User: The target is 5-carboxymethyl-2-hydroxymuconate Delta-isomerase.

Target sequence: MPHLVILYTGQLDAETNMKVLCRDLADAMLTVVDEAGKQVFPTGGTRVLAYPAPHYAVADGGTAGRKAAQFDNNPHGGSEDYAFVYLNVRMGKGRSDATQKRAGDTLVEVTQKHFADLFAKRHIGITLQIDVGPEVFDNKHSNIHPLFASL

Starting nanobody, numbered sequentially along the chain: QVQLVESGGGSVQAGGSLRLSCAASGNTSRILIFGWFRQAPGKEREGVAALLTINGGTYYADSVKGRFTVSLDNAKNTVYLQMNSLKPEDTALYYCAAGLSLRGLRLLAPETYSYWGQGTQVTVSA

A model of the two together, with the target as the first chain:
């Protein structure tokens, strides 16, 4: 179940291209292999869905950021509200710690490279987490998966 | 913007080896992929090797698998192409390229890449 969900403060739609991020993250998931070189995230099940929040509150709402902008050594400005991006990946049970770390590091690199310019210009928080565990129930009904049966 | 400068080309006899270098400079922070391409006279530019910056994954054209190795020195922002067991068919102008998107994993397609070097000539004599 290689499902990556992105929840983010909606003002980011005007500041970056989230469609590009979704494609690059999905592609990056497909490049992750275990110690034996076997693909970790099955192609037919890999998907990245991004959900903008039209209503949000982050931390103190900008107060500390506006205060910090009163000092010459704060390059991020302070007139902006904060932005936030939460990325969550569901990963199957039974992968090694090294494989789980490799998966996380790969997706963090894509995400941090995508937001690098914004991170230099505004206050933004980015959190990526991987959840690992067995499904209590799992049913797949898909005509996509058979396209990748040999992967 | 990103600038790419290749070096290390030259002439070698069949069975020999060469190591190409590509120094990347400028705003390299958003680069997701480096690629090596080649173009022989009268032929289209073809992808040879690619390296993902995000995890070090490498990819090769079938014609060079086992003979060529791509690598990256992050400290020097330099990507290398080690070419062993060279054949006359490897004679071409070799280009370094960098991309900002993985383009659905079309890693050896020129369209995936946004920045290109000037090329360095490799000539392999029979």
């Amino acid at each position: 179940m290689p499902h990556l969900v992105i929840l983010y403060t909606g003002q980011l739609d005007a500041e970056t291209n989230m469609k590009v991020l979704c494609r690059d993250l999905a592609d990056a998931m497909l490049t992750v292999v275990d110690e034996a070189g076997k693909q970790v995230f099955p192609t037919g099940g890999t998907r990245v869905l991004a959900y903008p929040a039209p209503h949000y509150a982050v931390a103190d709402g900008g107060t500390a950021g506006r205060k910090a902008a009163q000092f010459d050594n704060n390059p991020h400005g302070g007139s902006e509200d904060y932005a936030f991006v939460y990325l969550n990946v569901r990963m199957g049970k039974g992968r090694s710690d090294a494989t789980q770390k490799r998966a996380g590091d790969t997706l963090v690199e894509v995400t941090q490279k995508h937001f690098a310019d914004l991170f230099a210009k505004r206050h933004i928080g980015i959190t990526l987490q991987i959840d690992v565990g067995p499904e209590v129930f799992d049913n797949k009904h898909s005509n996509i998966h058979p396209l990748f049966a040999s992967l | 913007q990103v600038q790419l400068v290749e070096s290390g080309g030259g002439s070698v006899q069949a069975g020999g080896s060469l190591r190409l270098s590509c120094a990347a400079s400028g705003n390299t922070s958003r680069i997701l992929i480096f690629g090596w391409f080649r173009q022989a006279p009268g032929k289209e530019r073809e992808g040879v090797a690619a390296l993902l910056t995000i995890n070090g994954g490498t990819y090769y054209a079938d014609s060079v698998k086992g003979r060529f190795t791509v690598s990256l020195d992050n400290a020097k922002n330099t990507v290398y192409l080690q070419m062993n067991s060279l054949k006359p068919e490897d004679t071409a102008l070799y280009y370094c390229a960098a991309g900002l998107s993985l383009r659905g994993l079309r890693l050896l397609a020129p369209e995936t890449y946004s920045y290109w070097g000037q090329g360095t000539q490799v000539t392999v004599s029979a």

Expert: All structures here are computed, and every statement about binding is a prediction from a modeled interface, not a measurement.

User: What does I54L + L102S + L105F do in the first round?

Expert: It gives a large predicted loss. In the parent, binder Ile54 in CDR2 rests against the target's Ala28, Thr106, Glu109, Val110 and Lys113. In CDR3, Leu102 lies against target Asp27 and Leu105 against Asp27, Leu30 and Thr31. The variant has no reliable pose, so reshaping these hydrophobic contacts together may simply be too much.

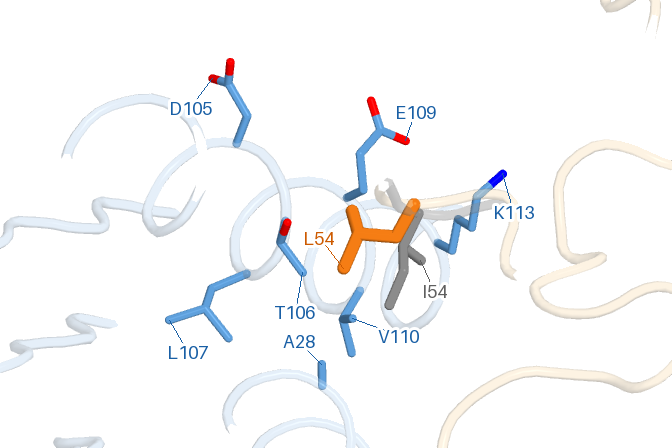
I54L overlaid on the parent's pose near target Ala28, Thr106 and Val110, with the old side chain gray, the new one orange and target residues blue. These views use one predicted model apiece and draw its polar contacts as dashes; some don't hold up in repeat predictions, and the text doesn't count them.

User: And S29L, in CDR1?

Expert: Predicted affinity is essentially unchanged, so the parent stays. Binder Ser29 hydrogen-bonds to target Lys113 through its backbone, which leucine does equally well.

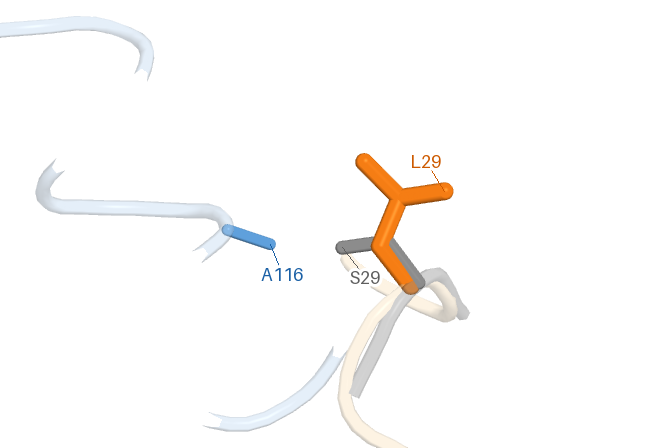
S29L beside target Ala116.

User: What about S29Y + I31G?

Expert: That ranks far worse, and the model cannot place it with confidence. The parent has Ser29's backbone bond to target Lys113, which binder Ile31 only grazes. A bulky ring or a flexible glycine could unsettle CDR1, but their effects cannot be separated.

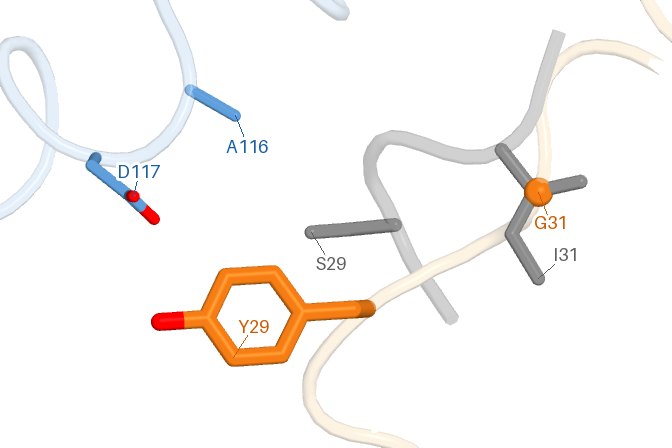
S29Y + I31G overlaid on the parent's pose, near target Ala116 and Asp117.

User: How does G104I fare in CDR3?

Expert: Predicted affinity decreases. Binder Gly104 makes a backbone hydrogen bond to target Asp27; isoleucine instead presses against Asp27, Leu30 and Thr31, while binder Arg103 takes over the backbone bond. Elsewhere, binder Ser101 loses its bond to Asp24, Leu105 its contact with Asp27, and Asn55 its contact with Thr106. The new packing seems to come at the expense of existing contacts.

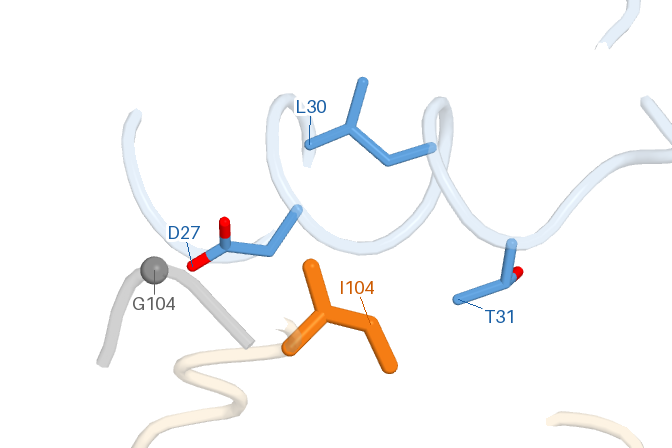
G104I near target Asp27, Leu30 and Thr31, with the parent overlaid on the new pose.

User: What happens with T53P?

Expert: The predicted loss is large, and no dependable pose emerges. Binder Thr53 only brushes target Lys113, so its contacts explain little. Proline restricts the backbone and removes an amide hydrogen, which might distort CDR2 between Leu52 and Ile54, both of which touch the target.

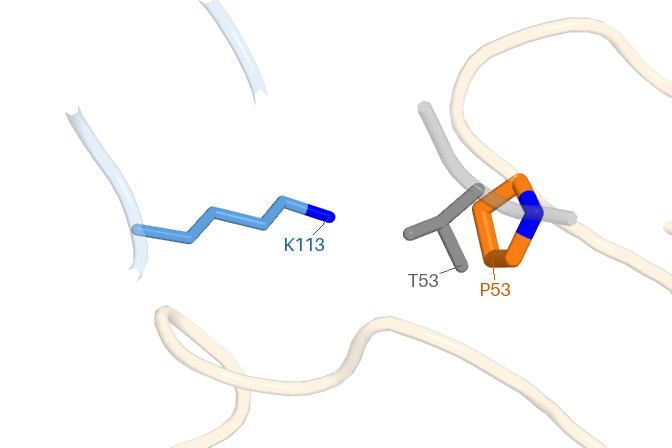
T53P near target Lys113.

User: Next is R30K + I31L.

Expert: It ranks level with the parent and is not kept. Binder Lys30 preserves arginine's salt bridge to target Asp117 and adds packing there, while Leu31 stays as marginal to Lys113 as isoleucine. Binder Asn55 gains a hydrogen bond to target Thr106, but Leu102 loses its backbone bond to Asp24. Either positive side chain appears to serve.

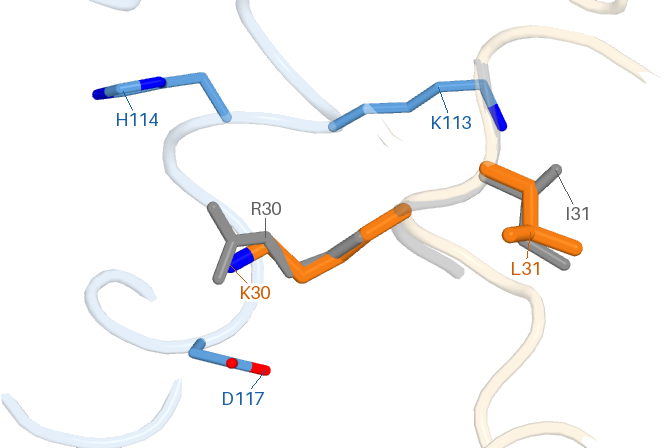
R30K + I31L near target Lys113, His114 and Asp117.

User: And T53L + G104L?

Expert: Predicted affinity decreases sharply. The parent's slight Thr53 contact with target Lys113 and its Gly104 backbone bond to Asp27 give way to an uncertain pose. Each position has already suffered from another hydrophobic replacement, so either mutation could be responsible.

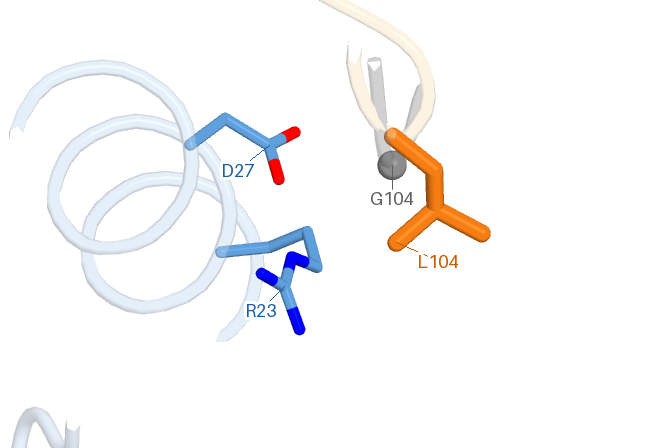
G104L near target Arg23 and Asp27.

User: What comes of L52N + Y59F + L105I?

Expert: A large predicted loss, with no trustworthy placement. In the parent, binder Leu52 and Leu105 both lie against target Thr31, and Tyr59 just reaches it. Making one leucine polar and shifting the other's branch point may spoil that shared patch, though no mutation is isolated.

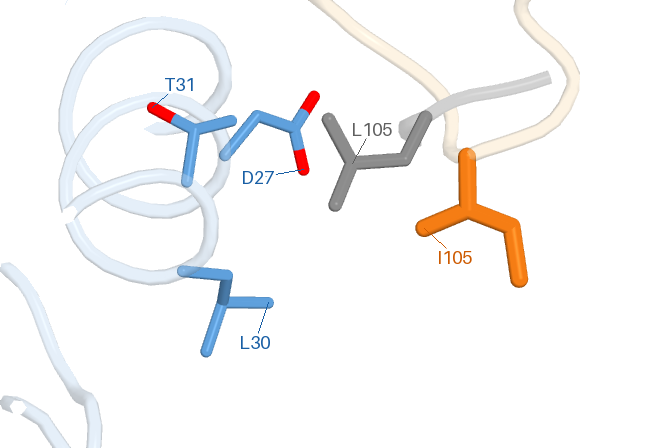
L105I overlaid on the parent's pose, near target Asp27, Leu30 and Thr31.

User: How about N55L + L105W?

Expert: This ranks far worse and has no convincing pose. Binder Asn55 hydrogen-bonds to target Thr31 and rests on Thr106, and a leucine side chain cannot supply that bond. Tryptophan may also fit poorly where Leu105 meets the target helix.

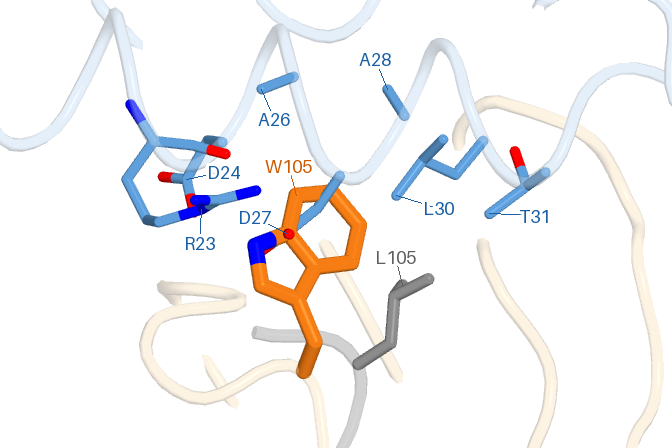
L105W overlaid on the parent's pose, near target Asp27, Leu30 and Thr31.

User: What does S101G + L105F do?

Expert: It gives a predicted loss. Binder Ser101 hydrogen-bonds to target Asp24, whereas glycine, lacking the hydroxyl, hardly reaches it. Phe105 retains leucine's contacts with target Asp27, Leu30 and Thr31 and adds a backbone bond to Asp27. The ring can therefore fit, and the missing serine bond is a plausible but unproven cause.

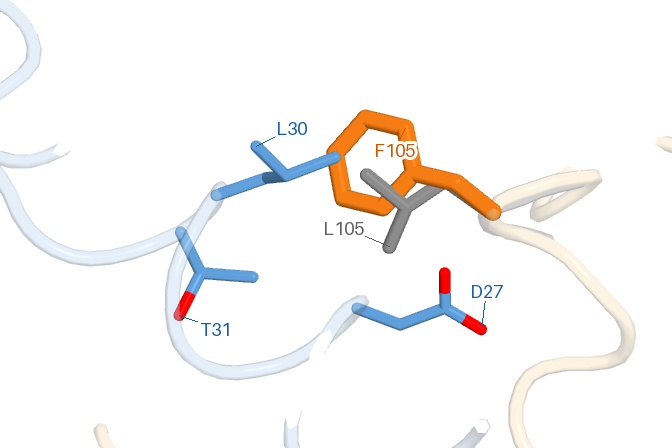
L105F near target Asp27, Leu30 and Thr31.

User: And R30K + I54R + L105V?

Expert: Predicted affinity decreases steeply, leaving no reliable pose. Lys30 has already kept the salt bridge to target Asp117, so suspicion falls on the other mutations. Binder Arg54 brings a long, charged side chain to isoleucine's place by target Ala28 and Val110, and Val105 may be too short for leucine's contacts.

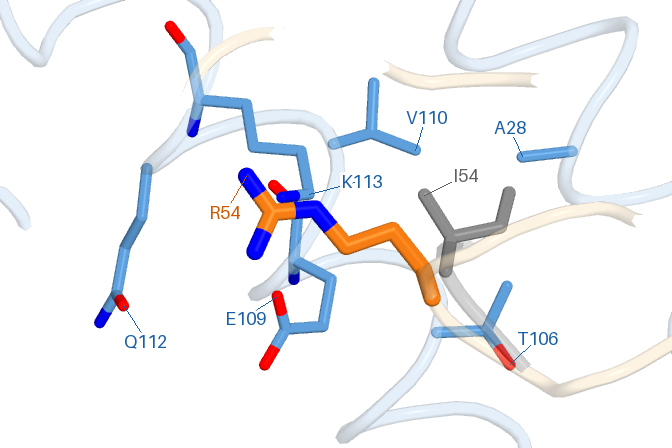
I54R overlaid on the parent's pose, near target Ala28, Glu109, Val110 and Lys113.

User: What about G104N?

Expert: It ranks better and becomes the parent. Binder Asn104 keeps glycine's backbone bond to target Asp27, and also lies against and hydrogen-bonds to Arg23. Binder Asn55 gains a bond to target Thr106, while Ser29 loses its bond to Lys113. Compared with isoleucine or leucine, a small amide seems better suited to these charged neighbors.

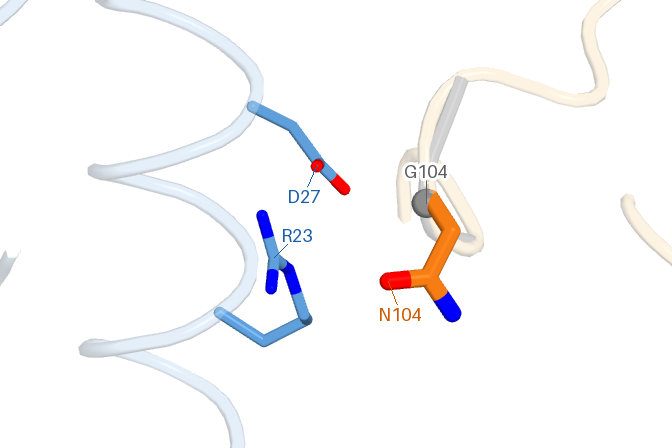
G104N near target Arg23 and Asp27.

User: How does S29W + I31Q compare with that parent?

Expert: It is a large predicted loss, with the pose unresolved. Binder Ser29 now only skims target Lys113, Ala116 and Asp117, and Ile31 only skims Lys113, so lost contacts are a poor explanation. As in the S29Y + I31G round, an aromatic at 29 accompanies removal of the hydrophobic side chain at 31, and either could disturb the loop.

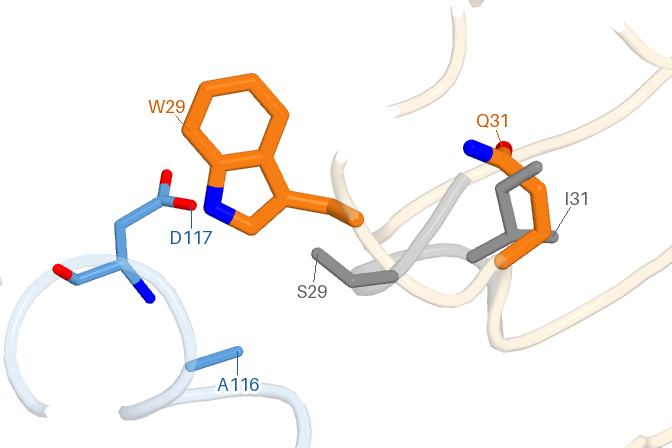
S29W + I31Q overlaid on the parent's pose, near target Ala116 and Asp117.

User: And Y59F by itself?

Expert: The ranking holds steady, and the parent stays. Binder Tyr59 in CDR2 makes only glancing contact with target Thr31, and phenylalanine makes no consistent contact. The hydroxyl appears to contribute little.

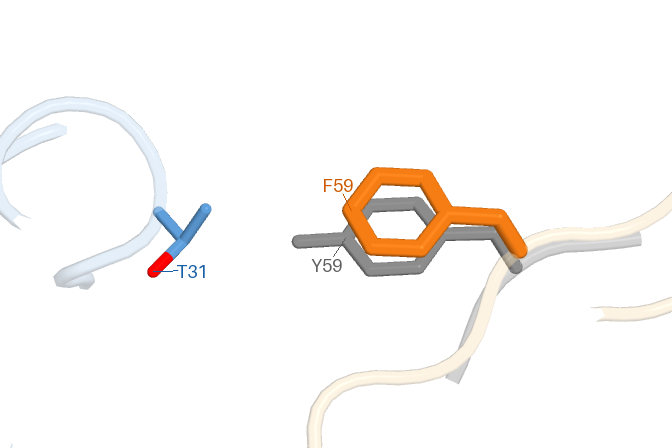
Y59F near target Thr31.

User: What happens with R30K + S101Q + L107V?

Expert: Predicted affinity increases, and all three mutations carry forward. Binder Arg30 only grazes target Lys113, His114 and Asp117 in the parent, while Lys30 forms the salt bridge to Asp117. The longer Gln101 trades serine's bond to target Asp24 for packing against Val20. Neither residue at binder position 107 consistently touches the target, and Leu102 loses contact with Ala28. The restored bridge and new packing may both help, but neither is isolated.

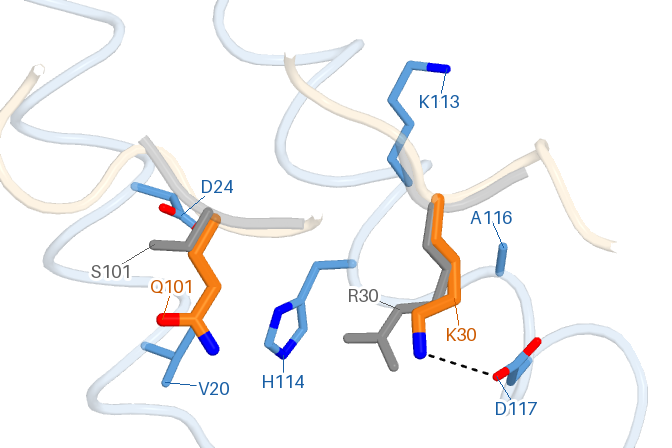
R30K + S101Q near target Val20, Asp24 and Asp117.

User: Then K30R + I54V?

Expert: There is no appreciable predicted change, so it is not kept. Binder Arg30 maintains the bridge to target Asp117. The smaller Val54 gives up target Ala28 and Thr106, keeps Glu109 and Val110, and picks up Lys113, while binder Leu32 gains contact with Val110. Valine branches at the same carbon as isoleucine, which may explain the tolerance.

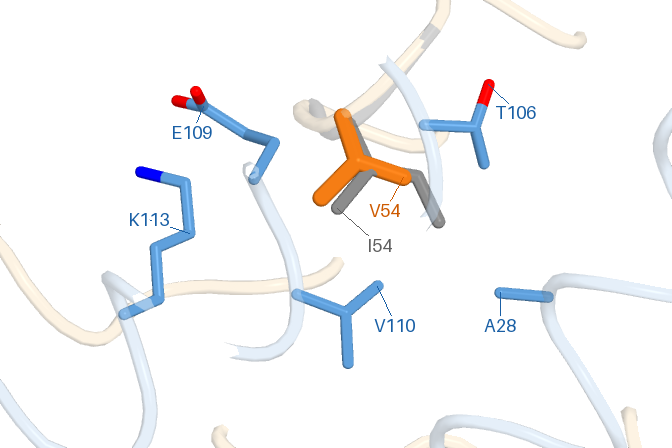
I54V near target Ala28, Thr106, Glu109, Val110 and Lys113.

User: What does S29G + I54L give?

Expert: It ranks far worse and cannot be placed reliably. In this parent, binder Ser29 again has its backbone bond to target Lys113, and Ile54 contacts Ala28, Thr106, Glu109 and Val110. Both variants containing Leu54 lose their pose, suggesting that the branch point matters, although both carry other mutations and glycine could loosen CDR1.

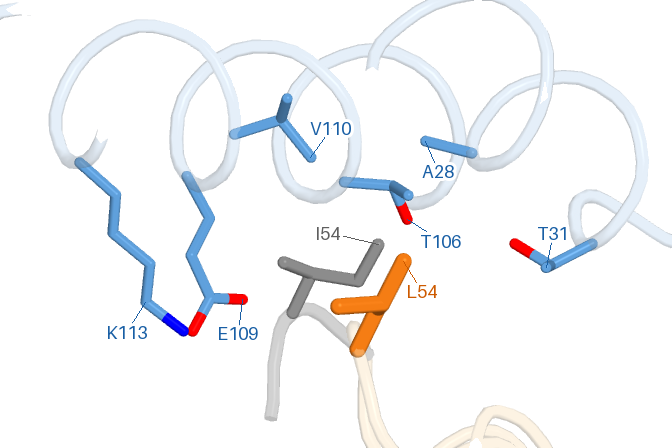
I54L near target Ala28, Thr106, Glu109 and Val110.

User: And F34M + Y59F?

Expert: This is a predicted gain, and both mutations are kept. Binder position 34 in CDR1 has no consistent target contact before or after, and 59 still only brushes target Thr31. Elsewhere, binder Ile54 regains target Lys113 and Leu102 regains Ala28. Y59F alone is neutral on an earlier parent, so Met34 may be adjusting the loops indirectly, but it is never tested alone and its contacts do not explain the gain.

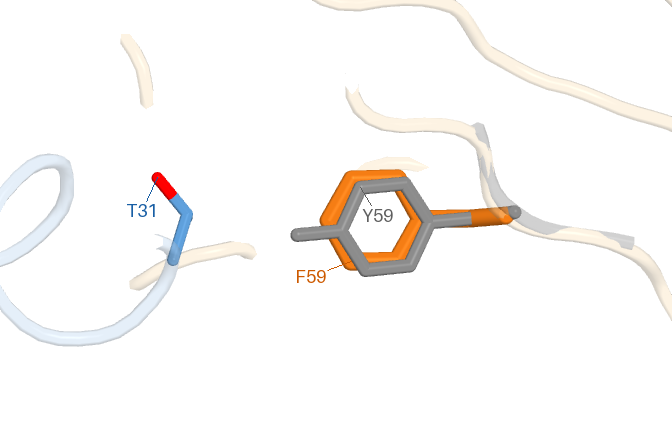
Y59F near target Thr31.

User: Which design is best overall?

Expert: The one from that round, carrying R30K + F34M + Y59F + S101Q + G104N + L107V. It ranks far better than the starting nanobody, and its interface is predicted with confidence.

Final sequence: QVQLVESGGGSVQAGGSLRLSCAASGNTSKILIMGWFRQAPGKEREGVAALLTINGGTFYADSVKGRFTVSLDNAKNTVYLQMNSLKPEDTALYYCAAGLQLRNLRVLAPETYSYWGQGTQVTVSA

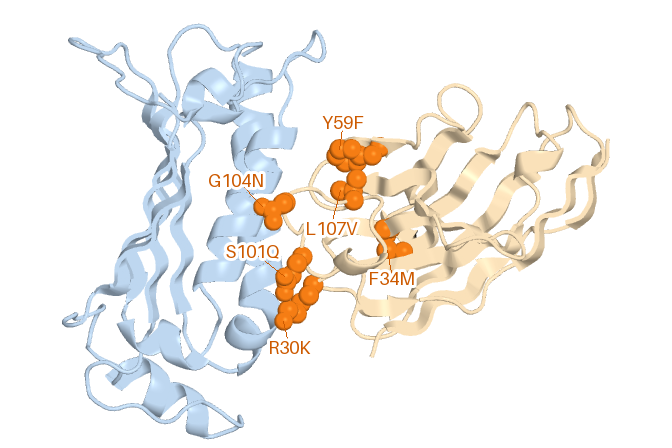
The final complex, with the target pale blue, the binder pale orange and side chains that differ from the start shown as orange spheres.

User: What does this target want from a binder?

Expert: The predictions favor aliphatic side chains against its helices, with polar partners around them. Binder position 54 suits isoleucine, or valine, against the patch around target Val110. Leucines at binder 52 and 105 cover target Thr31, with Leu105 also reaching Asp27 and Leu30. Binder Leu32 lies against target Asp24 and Lys113, and Leu102 against Asp27 and Ala28, with a backbone bond to Asp24.

Among polar contacts, they favor lysine or arginine at binder 30 for target Asp117, and asparagine at 55 for Thr31 and Thr106. The clearest single improvement is binder Asn104, which engages target Arg23 while keeping the backbone bond to Asp27. Glutamine at binder 101, reaching target Val20, belongs to a favorable combination.

They disfavor proline at binder 53 and isoleucine at 104. With less certainty, because the mutations come in groups, they also argue against leucine or arginine at 54, leucine at 53 or 104, replacing Leu52, Asn55, Leu102 or Leu105, glycine at 101, and an aromatic at 29 paired with glycine or glutamine at 31.